# Side-chain choices in a minibinder for a DUF559 protein

Target, a DUF559 domain-containing protein from Bacteroidota: MQQKTNPHASLGAQNSPLPEGCPKDGVLKNILQKDIIINGTTLKLTPITNLPYQPRLKERAKALRQAGNLPEVLFWMQITKKRFHKIDFDRQRIIGNYIVDFYIKKLGLVIEIDGCSHDDKQAYDKLREDYLISLGLKVYRISVDDVMKQMDFVIMGLEKYIIAEYGIIPP

Starting binder, 72 residues: MTRLERRVRLIKNAVLRMARRSGEPDVRFEETPDSPDTATLRVRVAGYTFDLRIPASGDDSDVTLLGLPPLR

The target's site combined a nonpolar helical surface (Leu70, Val73, Leu74, Trp76, Met77, Met148) with polar and charged residues, including Gln78, Lys81, Arg83 and Asp152. The binder met it with its first helix, several strands and their loops.

Each round was compared with the baseline, the best design up to that point. All structures and effects described here were predicted by models, without experimental testing.

## Round 1: Arg17→Ala, Asp60→Ser, Leu65→Met, Arg72→Lys

Binder Arg17 hydrogen-bonded to the backbone of target Met148, and Asp60 rested against that methionine. Leu65 contacted target Gly68, Asn69 and Val73, while Arg72 grazed Trp76.

Together, the substitutions came out behind in the prediction. Ala17 made no lasting contact, and Met65 kept the backbone bond to target Gly68 but lost Asn69. Either loss could have contributed.

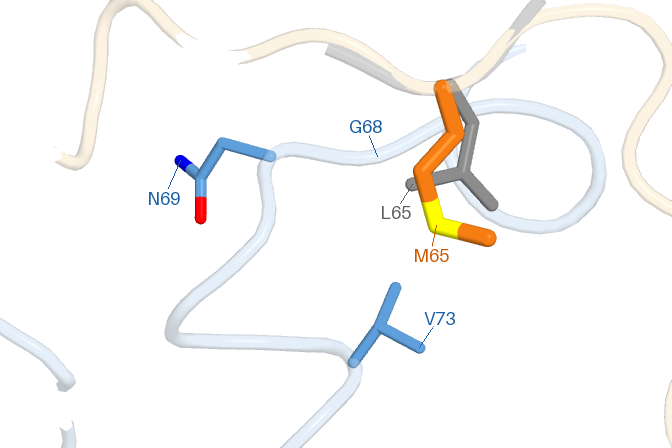
Leu65→Met near target Gly68, Asn69 and Val73, with the old side chain gray, the new one orange and target residues blue. Only one of the repeated predictions is pictured each time, with dashes for its possible hydrogen bonds; a bond that most other predictions lack is treated as absent in the text.

## Round 2: Arg17→Gly

Here only binder Arg17, the hydrogen-bond partner of target Met148, was replaced.

Computed binding went down. Like alanine, glycine had no stable contact, suggesting that arginine's reach to the target backbone mattered. Glycine may also have loosened the helix.

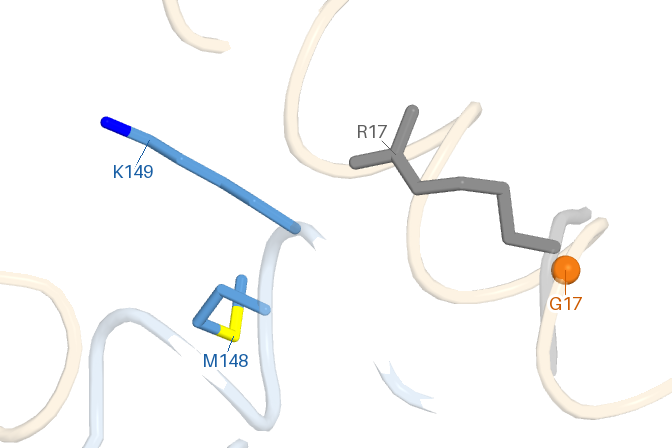
Arg17→Gly beside target Met148 and Lys149.

## Round 3: Val15→Tyr

Val15, on the binder's first helix, only brushed target Leu74.

The predicted effect was strongly negative. The binder could not be placed reliably, leaving no contacts to interpret. Possibly a bulky ring with a hydroxyl was hard to accommodate against this nonpolar surface.

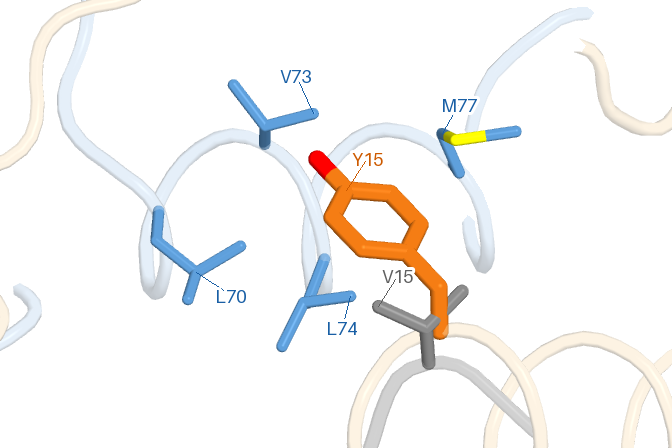
Val15→Tyr with target Leu70, Val73, Leu74 and Met77.

## Round 4: Arg21→Val

On the same helix, Arg21 lay against target Gln78, Met151, Asp152 and Ile155, forming a salt bridge with the aspartate.

Valine came out ahead in the prediction and entered the baseline. It gave up the bridge and Ile155, but binder Met18 gained target Met151, and binder Arg17 reached target Lys149 and Gln150. The smaller residue perhaps let its neighbors settle closer.

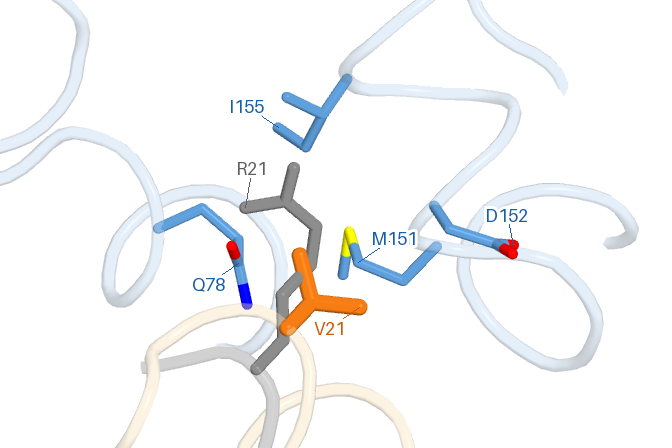
Arg21→Val among target Gln78, Met151, Asp152 and Ile155.

## Round 5: Val15→Phe, Tyr48→Met, Phe50→Ile, Asp60→Leu

Tyr48 and Phe50, on the binder's third strand, both touched target Met77, and Tyr48 also met Trp76. Val15 skimmed target Leu74, and Asp60 contacted target Met148.

The set was expected to hurt and was dropped. Phe15 packed against target Leu70 and Leu74, but Met48 lacked the Trp76 contact, and binder Ser22 lost a backbone hydrogen bond to target Arg83. No single substitution could be blamed.

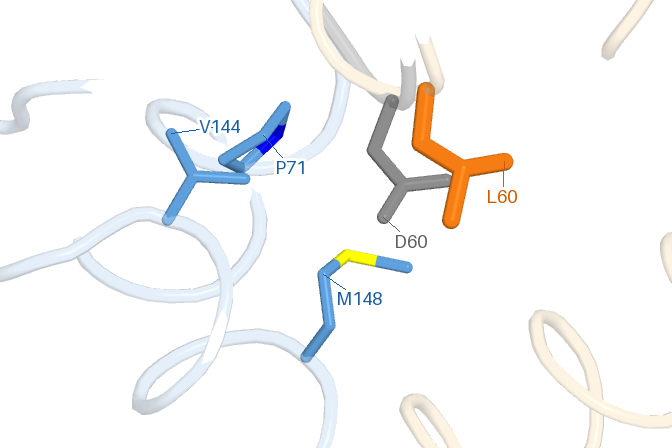
Asp60→Leu near target Pro71, Val144 and Met148.

## Round 6: Ile11→Thr

Ile11, in the binder's first helix, leaned on target Leu70.

Computed binding went down sharply. Threonine still touched Leu70, while binder Tyr48 shifted from target Trp76 toward Thr80 and Lys81. This suggested a rearranged interface, but the contacts did not explain so large a drop.

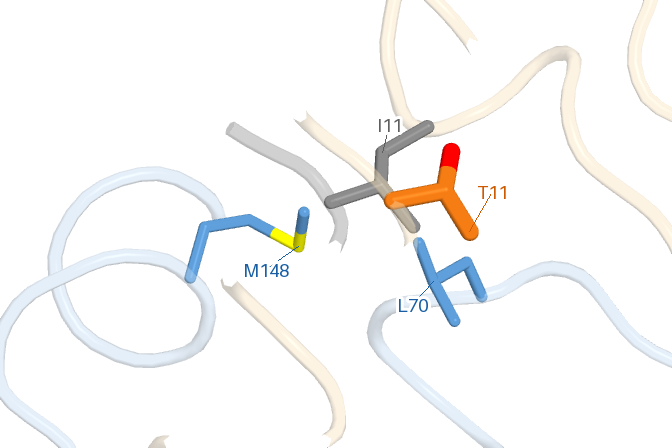
Ile11→Thr beside target Leu70 and Met148.

## Round 7: Val21→Arg, Leu71→Arg

Binder Val21 contacted target Gln78, Met151 and Asp152. Leu71, in the binder's tail, touched target Val73, Trp76 and Arg91.

The pair was predicted to be harmful, although Arg21 and Arg71 formed salt bridges with target Asp152 and Asp90, respectively. The neighboring contacts gained in round 4 disappeared, and the new charge pairs apparently did not compensate.

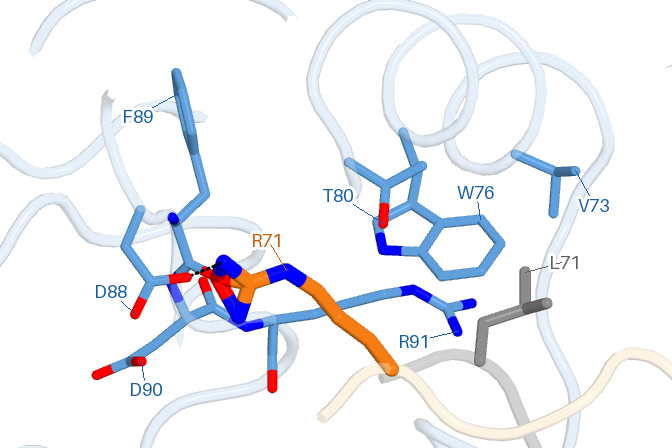
Leu71→Arg with target residues including Trp76, Phe89, Asp90 and Arg91.

## Round 8: Leu71→Arg

The binder leucine lying against target Val73, Trp76 and Arg91 was now replaced alone.

The predicted effect was negative, so the baseline stood. Arg71 made only glancing contact with target Trp76 and Lys81. Lost packing was a plausible cost.

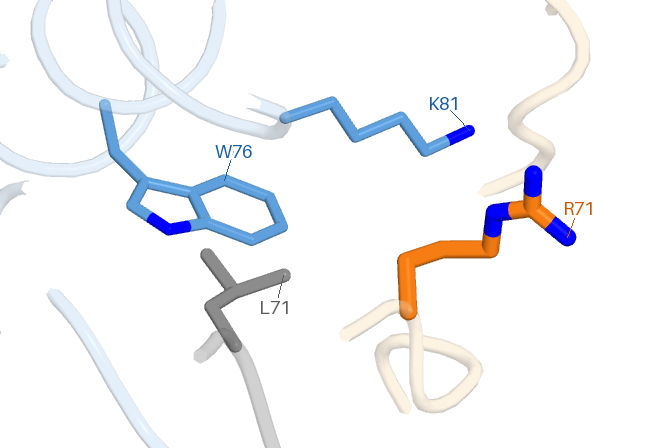
Leu71→Arg near target Trp76 and Lys81, with the old binder overlaid on the new pose.

## Round 9: Ser22→Val

Ser22, on the binder's first helix, hydrogen-bonded to target Gln78 and, through its backbone, to Arg83.

Computed binding went up, and valine was carried forward. It packed against both residues in place of those bonds. Glutamine and arginine have nonpolar stems, which probably suited a compact hydrophobic partner.

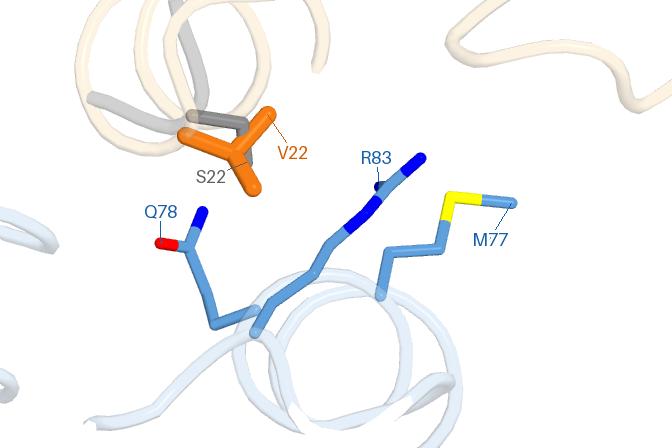
Ser22→Val with target Met77, Gln78 and Arg83.

## Round 10: Ala46→Trp, Tyr48→Ile

Ala46, in a binder loop, lightly touched target Arg83, while Tyr48 covered target Trp76 and Met77.

This variant came out far behind in the prediction, with no dependable bound arrangement. Crowding by tryptophan or loss of the tyrosine's packing could have been responsible.

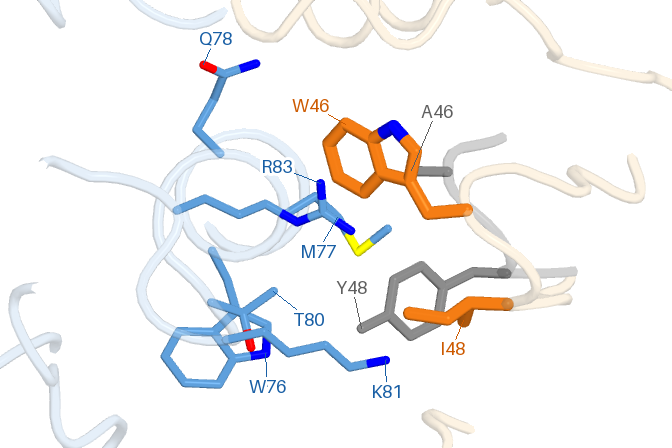
Ala46→Trp and Tyr48→Ile near target residues including Trp76, Met77, Lys81 and Arg83.

## Round 11: Val21→Arg, Asp60→Met, Leu66→Glu, Leu71→Arg

Binder Val21 met target Gln78, Met151 and Asp152. Asp60 and Leu71 touched target Met148 and Arg91, respectively, while Leu66, on the fourth strand, had no consistent partner.

The combination was expected to help and became the baseline. Arg21 bonded to target Gln78 and Asp152, and Arg71 to target Asp88 and the Phe89 backbone. Met60 stayed against target Met148, and Glu66 grazed target Gln66. Both arginines had fared worse in round 7, so context apparently mattered. Methionine plausibly suited its nonpolar neighbor, but its contribution was not isolated.

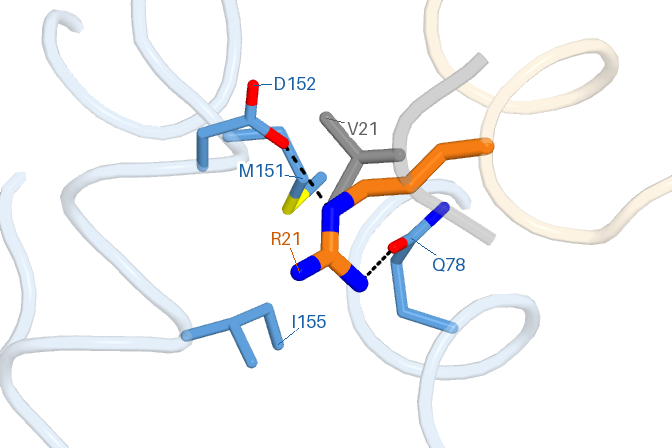
Val21→Arg among target Gln78, Met151, Asp152 and Ile155.

## Round 12: Val63→Leu

Binder loop residue Val63 held target Leu70 through packing and a hydrogen bond between backbones.

Leucine was predicted to be harmless, with no clear gain, and valine stayed. Both interactions survived, as seemed reasonable for a similar side chain on the same backbone.

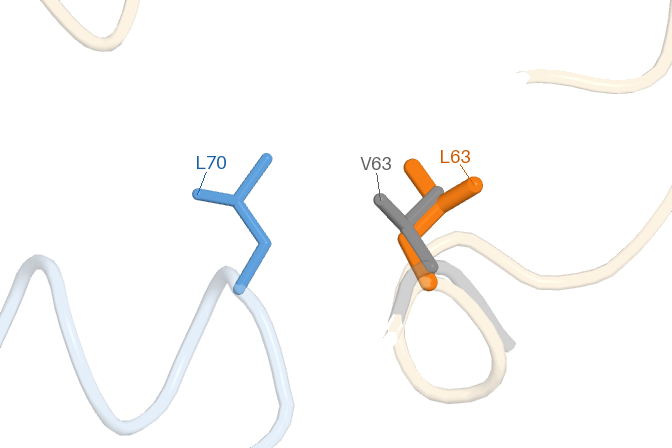
Val63→Leu beside target Leu70.

## Round 13: Arg21→Tyr

Binder Arg21 hydrogen-bonded to target Gln78, touched Ile155 and paired with Asp152.

Tyrosine came out behind in the prediction. It preserved packing with Gln78 and Ile155 but neither polar interaction, suggesting that bulk alone could not replace arginine.

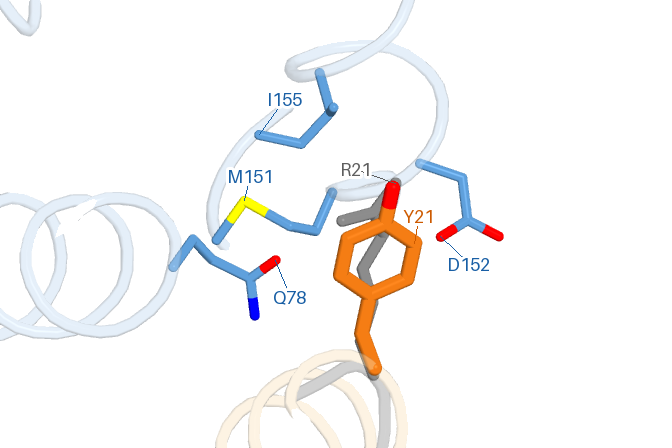
Arg21→Tyr with target Gln78, Met151, Asp152 and Ile155.

## Round 14: Ile11→Thr, Tyr48→Asp

Binder Ile11 sat against target Leu70, and Tyr48 against target Trp76 and Met77.

The predicted effect was positive, and both substitutions were kept. Thr11 retained Leu70, while Asp48 formed a salt bridge with target Lys81, which also bonded to the backbone of binder Ala46. Given round 6, these lysine contacts were a tempting explanation, but Asp48 was never tried alone and the baseline had since changed.

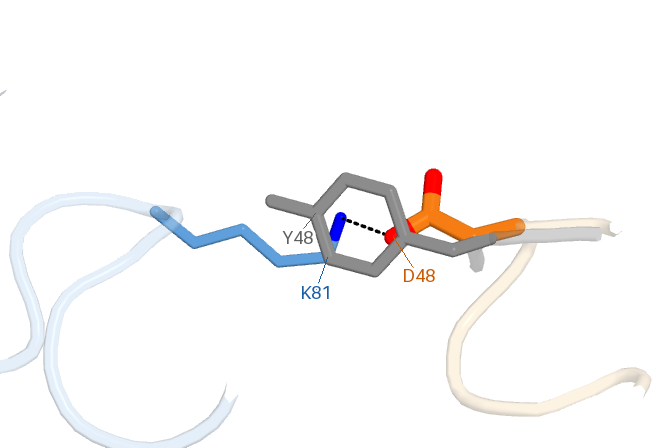
Tyr48→Asp beside target Lys81, with the old binder overlaid on the new pose.

## Round 15: Arg21→Ile

Binder Arg21 now touched target Met151 while still bonding to Gln78 and Asp152.

Computed binding went down, and arginine remained. Isoleucine scarcely reached Gln78, and binder Leu68 lost its backbone bond to target Arg91. Unlike valine in round 4, it apparently brought no compensating contacts.

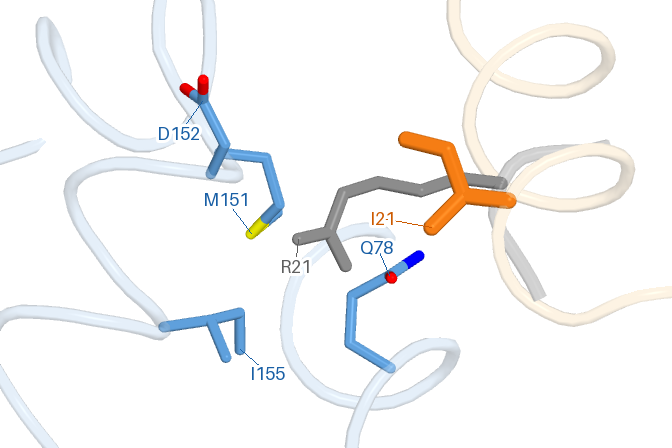
Arg21→Ile among target Gln78, Met151, Asp152 and Ile155.

## Round 16: Glu24→Lys

Glu24, in a binder loop, formed a salt bridge with target Arg83.

Computed binding was essentially unchanged, and glutamate was retained. Lysine put like charges close together, and binder Leu68 lost target Trp76 and Arg91. The contacts did not explain this tolerance, though exposed salt bridges often contribute little.

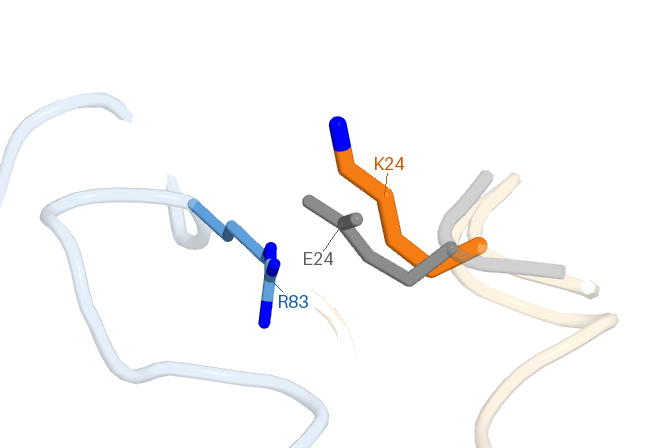
Glu24→Lys beside target Arg83.

## The resulting design

The best design came from round 14 and finished far ahead of the start in the prediction. It carried Ile11→Thr, Ser22→Val, Tyr48→Asp, Asp60→Met, Leu66→Glu and Leu71→Arg, and its interface was modelled with confidence.

Final binder: MTRLERRVRLTKNAVLRMARRVGEPDVRFEETPDSPDTATLRVRVAGDTFDLRIPASGDMSDVTLEGLPPRR

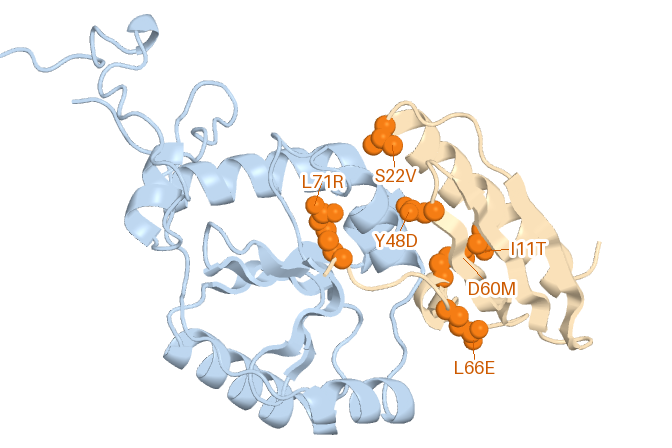
The final complex, with the target pale blue, the binder pale orange and side chains differing from the start as orange spheres.

## What the target wanted

The predictions favored nonpolar coverage of the target's helices: binder Met18 on Leu74 and Met77, Phe50 on Val73, and Met60 on Leu70 and Met148. Binder positions 63 and 65 supplied backbone bonds to target Leu70 and Gly68, with valine or leucine acceptable at 63.

On the binder's helix, they favored arginine at 17 and valine at 22. Position 21 depended on context: valine led early, but arginine paired with target Asp152 later beat tyrosine and isoleucine. Binder Asp48, facing target Lys81, was favored together with Thr11, whereas the charge at 24 mattered little.

The predictions argued against aromatic residues at binder position 15, especially tyrosine, against combining Trp46 with Ile48, and against introducing Thr11 or Arg71 alone.